Q: A proline sits between an aspartate and a glycine in a loop at this site, just past a run of strands. What protein is it part of, and what binds there in the model?

A: The target is an N-acetyltransferase from Micrococcales, possibly one domain of it, and the design is a helical minibinder of 66 residues. All structures and changes in binding here come from computer prediction, with nothing measured at the bench.

Q: These are the sequences I have.

Target: MSTDTTGVQISNHAAESRYVATLDGHPVGTAAYERSDGSITFTHTVVDPGVEGHGVGSTLIRYALDDAREQHLAVVPQCEFVAALIEDHPEYKALTA

Starting binder: RRREYIERLDELREEFRNAASEREYEDYEWIFDALYRYLEKGSLSEAQADNYLSQLESLVRYAKNN

Predicted complex (target, then binder):
Amino acid sequence: MSTDTTGVQISNHAAESRYVATLDGHPVGTAAYERSDGSITFTHTVVDPGVEGHGVGSTLIRYALDDAREQHLAVVPQCEFVAALIEDHPEYKALTA
Amino acid sequence: RRREYIERLDELREEFRNAASEREYEDYEWIFDALYRYLEKGSLSEAQADNYLSQLESLVRYAKNN
């Protein structure tokens, strides 16, 4: 499933344990994670600075958090990018506890 | 300051190349290339450069520990 808000497509590359955002077939963002029983830990996130004005990083992380919520996973925001997004979006706070 | 940021980026790329698998390096090469272009153009503020280099530092740290 992809969300095409600015031509950005996001998917979970589960074999590599990362969510990947692409724009016109090119990677522009990656949110890497580790899975445990009932939890997902977001360990590091990289985003192309050239797409930050289009909200790609926020879209990527919200997609990942929505996916985790749908799977009933607890979220461990080891990554500062993810932690900051959760702070700005209180609807995701319930996932971290 | 541009020169210092580019030197740091080059260091991080080498550290990542040494720590990551060949496949992992290929999967993340795009971010190193992108950041190089923006630093070379001088199109990032110091705060932006610090922020994005910090993202790469986390990537490299993870590769070294895993």

How do they meet?

A: The binder's second helix runs from the target's Arg18 to the loop around Pro49, and its third reaches from that loop across His44 to Glu34. Each step is compared with the parent, the best design so far.

Q: What happens with A34M and Y52H?

A: The binder's Ala34 grazes the target's Asp48, and its Tyr52 rests on Pro49 and Glu52. The pair is predicted to weaken binding, so the parent stays. Met34 packs on Asp48, and His52 hydrogen-bonds to Glu52 and the Val47 backbone. But the binder's Trp30 and Tyr38 lose some packing, which may outweigh those bonds.

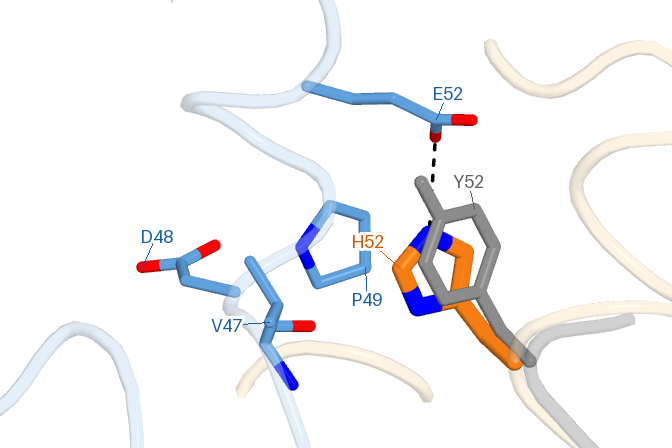
Y52H near the target's Val47, Asp48, Pro49 and Glu52, with the old side chain gray, the new one orange and target residues blue. Only one of the repeated predictions is pictured each time, with dashes for its possible hydrogen bonds; the discussion ignores those that don't recur across predictions.

Q: And I31W with Q55Y?

A: Ile31 lightly brushes the target from Val46 to Pro49, while Gln55 packs on Val46 and hydrogen-bonds to the Val47 backbone. Predicted affinity falls sharply, and neither is kept. No reliable complex emerges; two large rings may crowd the strand, and the glutamine's bond is probably forfeited.

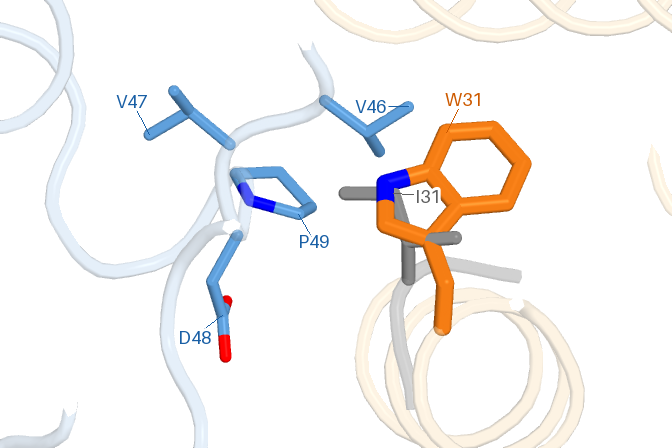
I31W beside the target's Val46, Val47, Asp48 and Pro49.

Q: How about I31K and N66R?

A: Ile31 has those same light contacts, and the terminal Asn66 just reaches the target's Glu34. This variant is far inferior by the score and is dropped. Its placement is uncertain, though a charged lysine could be costly against hydrophobic Val46.

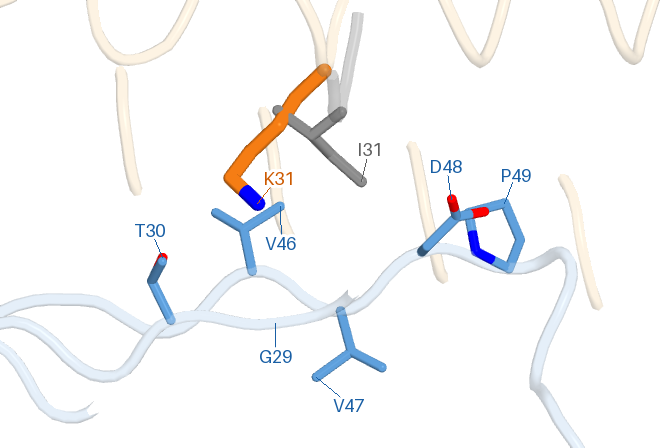
I31K with the target's Gly29, Thr30 and Val46 through Pro49.

Q: What do A34G and Y62W do?

A: Ala34 is at the edge of the target's Asp48. Tyr62 hydrogen-bonds to the target's Glu34 and packs on it, Thr43 and His44. Predicted binding is much weaker, so the parent stands. Gly34 makes no lasting contact, and Trp62 retains only His44. Losing the tyrosine hydroxyl may matter, as may glycine's tendency to loosen a helix.

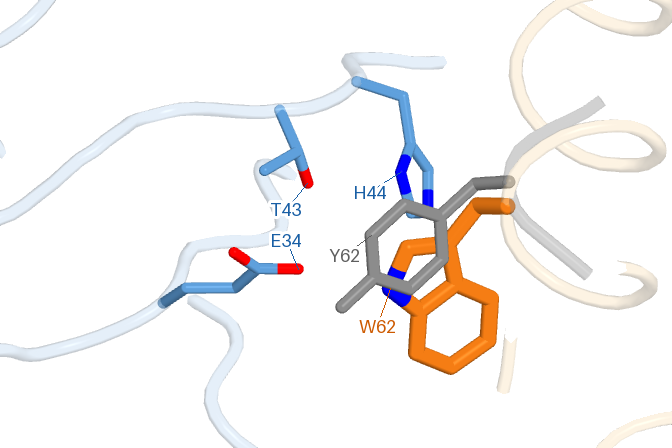
Y62W by the target's Glu34, Thr43 and His44.

Q: Suppose two tyrosines become glutamine, Y28Q and Y62Q?

A: Tyr28 lies on the target's Thr30 and Val46, and Tyr62 on Glu34, Thr43 and His44. The score puts this pair far below the parent, which remains. The model cannot settle on a complex, plausibly because flexible amides replace two broad packing surfaces.

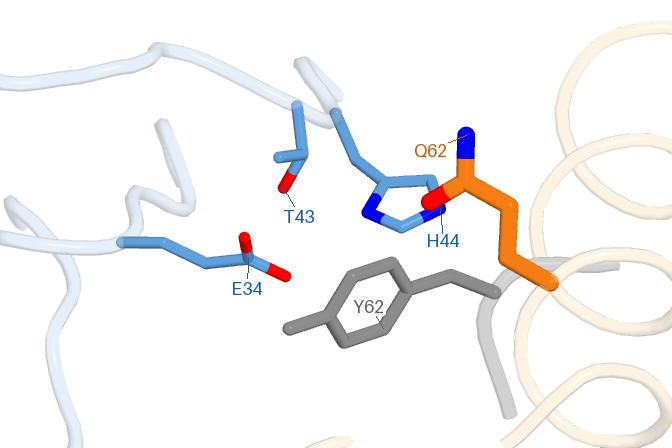
Y62Q by the target's Glu34, Thr43 and His44.

Q: What of S58N and L59T?

A: Both are near the target's His44, Ser58 marginally and Leu59 packed against it. Predicted affinity falls, and both are discarded. Thr59 still meets His44 and Asn58 has no stable partner, while the binder's Leu35 and Leu44 gain Pro49. Both new residues suit helices less well than leucine, a possible cost.

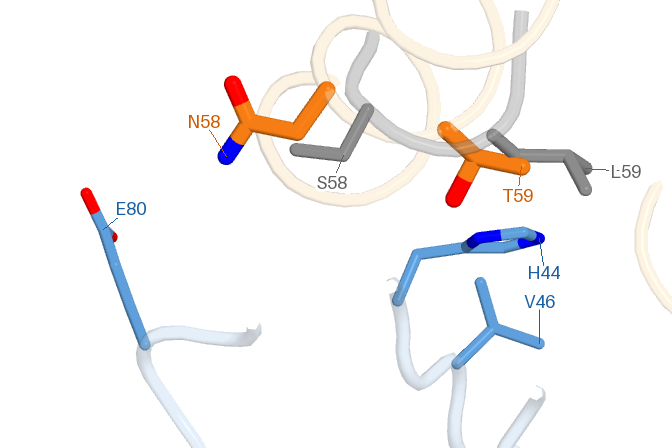
L59T and S58N near the target's His44, Val46 and Glu80.

Q: Next come Y38D and L59F?

A: Tyr38 covers the target's Asp48, Pro49 and Gly50, hydrogen-bonding to Asp48 and the Gly50 backbone; Leu59 leans on His44. The step is predicted to weaken binding greatly and is rejected. There is no trustworthy pose to read, but aspartate might repel Asp48, or phenylalanine might fit poorly at His44.

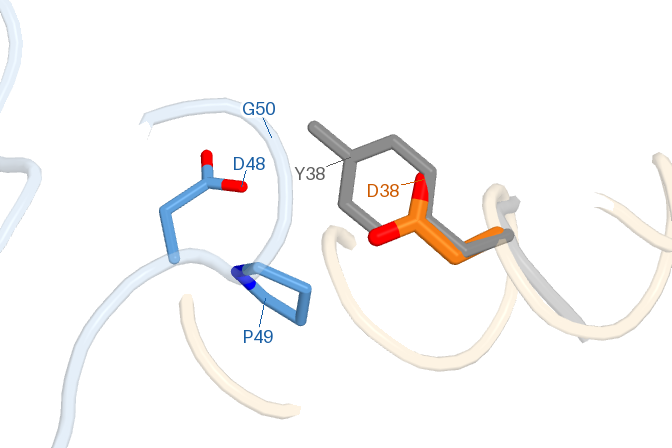
Y38D at the target's Asp48, Pro49 and Gly50, with the variant laid onto the earlier design's pose.

Q: And R37Q with Y38R?

A: Arg37 skims the target's Asp48, and Tyr38 covers the loop as before. Predicted affinity is about unchanged, so the parent is retained. Gln37 loses touch, Arg38 packs on Pro49 and Gly50, and the binder's Tyr52 gains a hydrogen bond to Glu52. Tyr38's own hydrogen bonds therefore seem dispensable.

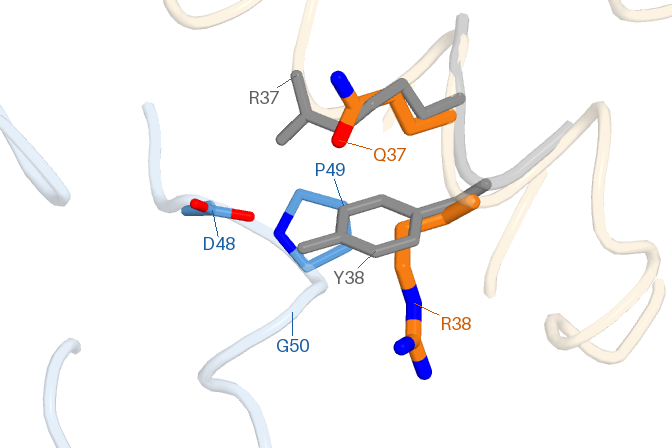
Y38R and R37Q near the target's Asp48, Pro49 and Gly50.

Q: How do I31L and L35Y fare?

A: Ile31 sits loosely over the target's Val46 to Pro49, and Leu35 only just meets Pro49. They are far inferior by the score, and neither carries forward. The docking is unreliable, so contacts offer no explanation, though space beside this loop may be tight.

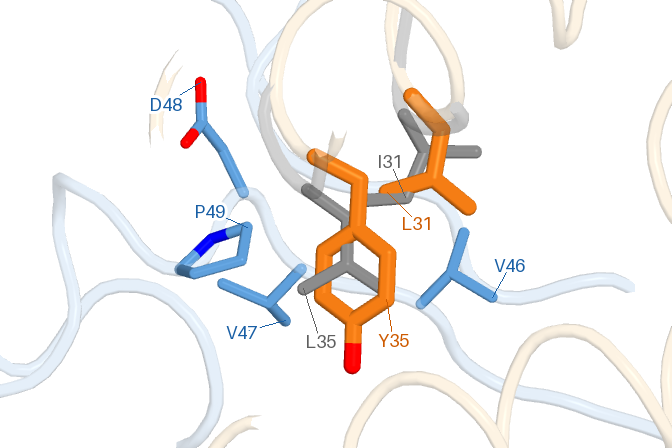
I31L and L35Y beside the target's Val46, Val47, Asp48 and Pro49.

Q: What about Y28K and W30F?

A: Tyr28 packs on the target's Thr30 and Val46, and Trp30 spans Pro27, Val28, Gly29, Val46 and Asp48. A large fall in predicted affinity leaves the parent in place. No dependable arrangement is found. Glycine leaves room for a broad ring, which phenylalanine may underfill, and lysine removes the neighboring ring altogether.

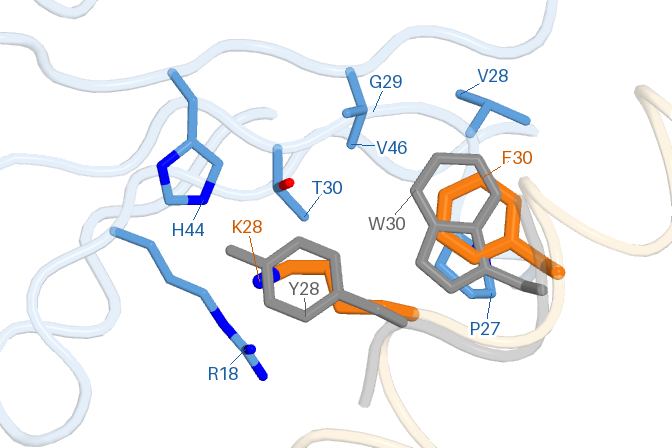
W30F and Y28K with the target's Arg18, Pro27 through Thr30, His44 and Val46.

Q: And Y38K together with L59H?

A: Tyr38 lies over the target's Asp48 to Gly50, and Leu59 against His44. These replacements are predicted to weaken binding severely and are set aside. The pose is again uncertain. Since arginine is tolerated at binder position 38, suspicion leans toward the loss of Leu59, though nothing isolates it.

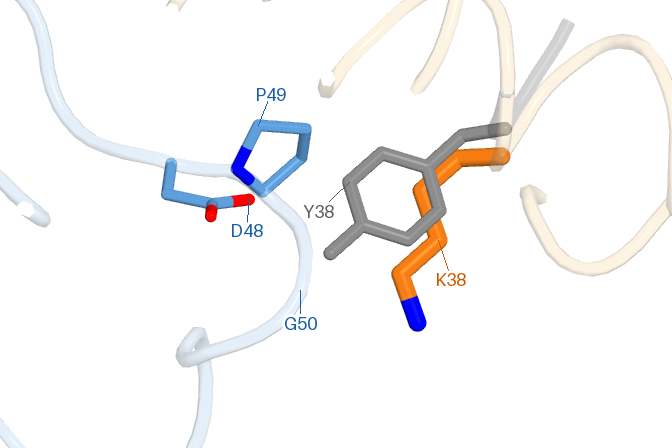
Y38K at the target's Asp48, Pro49 and Gly50.

Q: What follows from E14R and Q48R?

A: Neither Glu14, in the first helix, nor Gln48, in the third, has a lasting target contact. Predicted affinity rises, and this becomes the parent. Arg48 forms a salt bridge with the target's Glu52 and a hydrogen bond to the Pro49 backbone. The binder's Tyr52 also bonds to Glu52, while Tyr38 lets go of Asp48. The charge pair is the likely gain, but Arg14, still out of contact, could help indirectly against this acidic target.

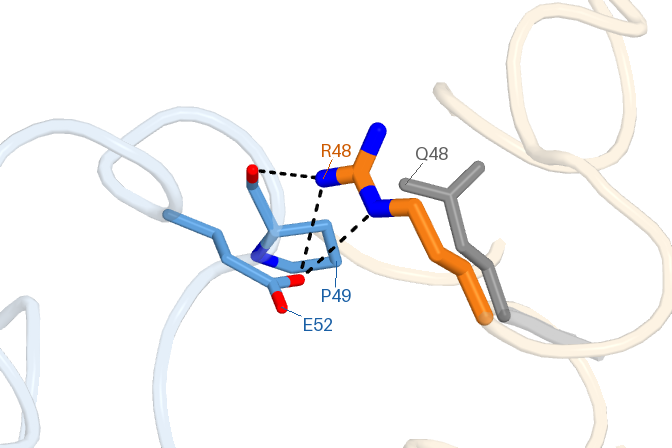
Q48R near the target's Pro49 and Glu52.

Q: On that parent, what do R37E and Y52F do?

A: Arg37 is barely in reach of the target's Asp48; Tyr52 packs on Pro49 and Glu52 and hydrogen-bonds to the latter. The result is far inferior by the score and goes no further. Phe52 keeps only Pro49, and Glu37 has no steady partner. Tyr38 regains Asp48, but Ile31 slips off Val46. The missing hydroxyl and extra negative charge near an acidic loop are both plausible causes.

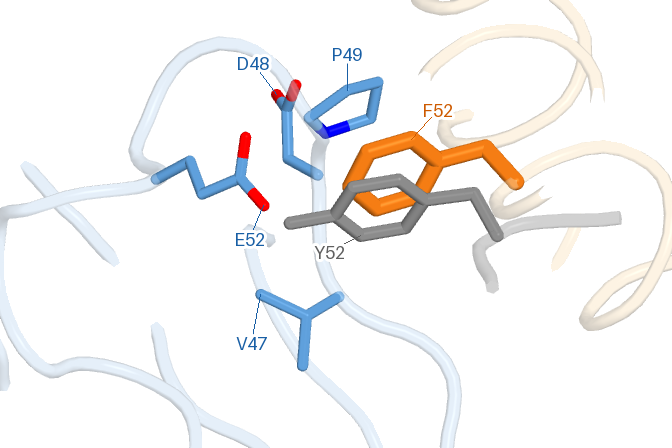
Y52F with the target's Val47, Asp48, Pro49 and Glu52.

Q: How about I31A and A34S?

A: In this parent, Ile31 packs on the target's Val46, and Ala34 grazes Asp48 and Pro49. The step is predicted to strengthen binding, and both are carried forward. Ala31 only brushes Val46, and Ser34 brushes Asp48. The binder's Tyr38 recovers Asp48 and Leu44 gains Pro49, although Tyr28 leaves Val46 and Tyr52 loses its hydrogen bond. A small residue at 31 may let the helix settle better, which fits the results with tryptophan, lysine and leucine.

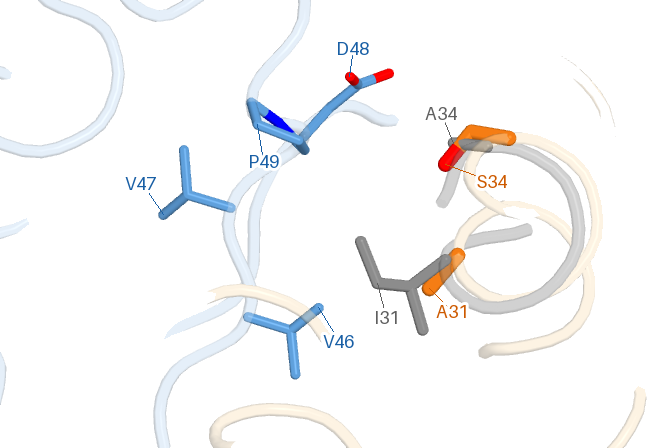
I31A and A34S beside the target's Val46, Val47, Asp48 and Pro49.

Q: And R1M with D27E?

A: Arg1 is clear of the target, whereas Asp27 packs on Arg18 and forms a salt bridge with it. Predicted affinity drops, so the parent holds. Met1 makes no lasting contact. Glu27 preserves the bridge but comes close to the target's Glu16, so the longer side chain probably adds repulsion.

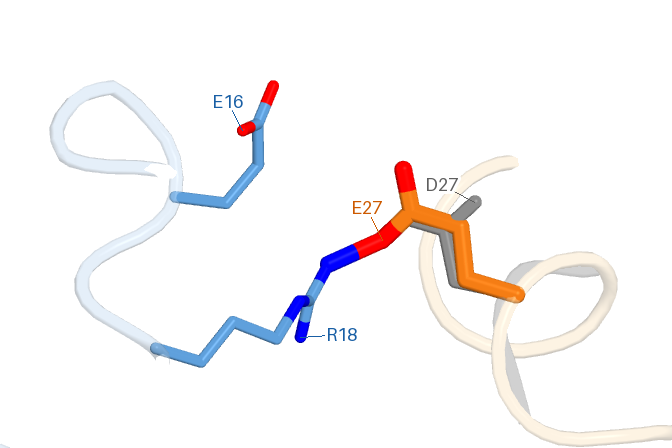
D27E near the target's Glu16 and Arg18.

Q: What happens with Y62M and N66L?

A: Tyr62 bonds to the target's Glu34 and packs there and on Thr43 and His44; Asn66 lies at the fringe of Glu34. The pair scores as far inferior and is not adopted. Met62 keeps Thr43 and His44, but neither new residue holds Glu34, and Tyr52 loses packing on Asp48. As with the other replacements at 62, the ring and hydroxyl together seem hard to substitute.

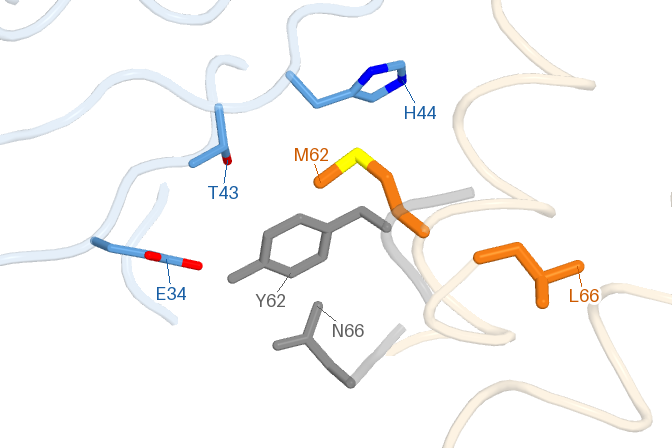
Y62M and N66L by the target's Glu34, Thr43 and His44.

Q: What about Y28F and L59I?

A: Tyr28 now rests on the target's Arg18 and Thr30, and Leu59 on His44. Binding is predicted to weaken greatly, so the parent is unchanged. Both keep their partners, with Phe28 adding His44 and Ile59 adding Val46. The contacts do not explain the loss.

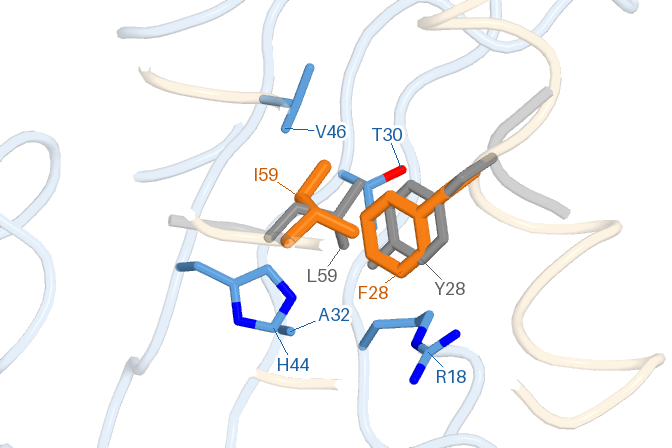
Y28F and L59I with the target's Arg18, Thr30, Ala32, His44 and Val46.

Q: And W30R with R48H?

A: Trp30 covers the target's Pro27 to Gly29, Val46 and Asp48, and Arg48 pairs with Glu52. Predicted affinity falls steeply, and both are left behind. Arg30 bonds to the Pro27 backbone and forms a salt bridge with Asp48, while His48 hydrogen-bonds to Glu52. Other contacts shuffle, including Tyr38 leaving Asp48. The new polar links probably cannot repay the loss of tryptophan's broad packing and Arg48's charge pair.

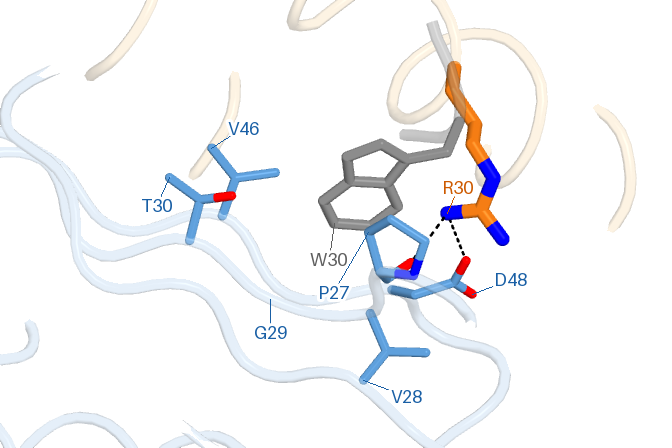
W30R with the target's Pro27 through Thr30, Val46 and Asp48.

Q: How do N51F and S58A turn out?

A: Asn51 has no stable target contact, and Ser58 is just within reach of His44. This variant is superior by the score and becomes the parent. Phe51 packs on the target's Phe81, while Ala58 stays marginal. The binder's Ser34 bonds to Asp48, Tyr52 bonds to Glu52, and Leu56 meets Val46, as Tyr38 gives up Asp48 and Leu44 gives up Pro49. The new aromatic contact is a likely contributor, though alanine may also steady the helix.

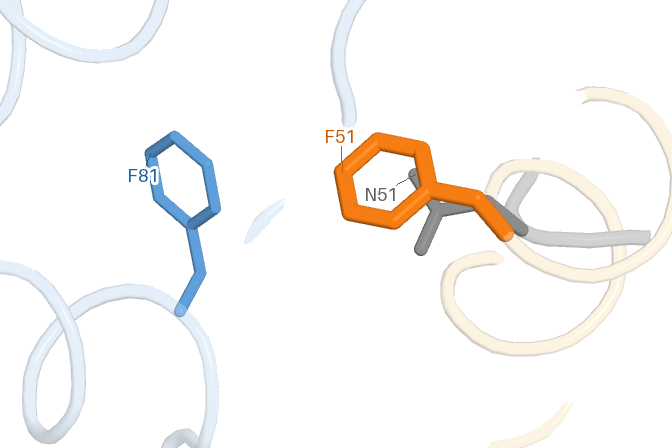
N51F beside the target's Phe81.

Q: Which design is best overall?

A: That last one, carrying E14R, I31A, A34S, Q48R, N51F and S58A. It is far superior to the start by the score, and its interface is predicted with confidence.

Final binder: RRREYIERLDELRREFRNAASEREYEDYEWAFDSLYRYLEKGSLSEARADFYLSQLEALVRYAKNN

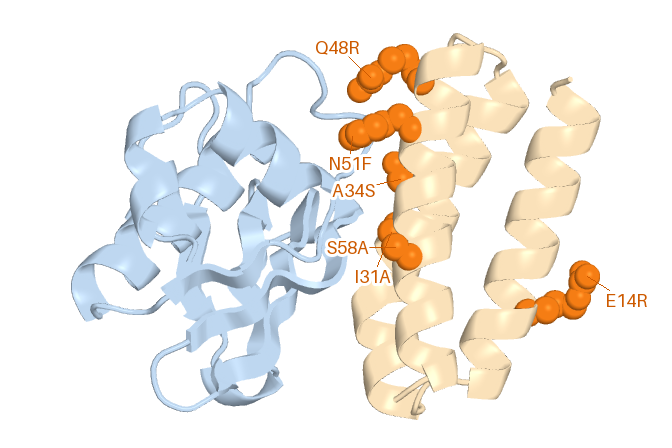
The final complex, with the target pale blue, the binder pale orange and side chains that differ from the start as orange spheres.

Q: So what does this target want from a binder?

A: The predictions favor broad packing across its strands: binder Trp30 over Pro27 to Gly29, Tyr28 on Arg18 and Thr30, Leu56 on Val46, Leu59 on His44 and Val46, and Tyr62 bonding to Glu34. Gln55 supplies an amide for the Val47 backbone, and Phe51 extends the packing to Phe81.

At the edges they favor matched charges, with binder Arg23 facing Glu16, a short Asp27 facing Arg18, and Arg48 facing Glu52. Around the target's loop, they favor Tyr52 on Pro49, small residues at binder positions 31 and 34, and tyrosine or arginine at 38.

They disfavor bulk at 31, added acids near the target's Glu16 or Asp48, and even conservative replacements among binder residues 28, 30, 59 and 62. Since every step pairs two replacements, these preferences for single positions remain inferences.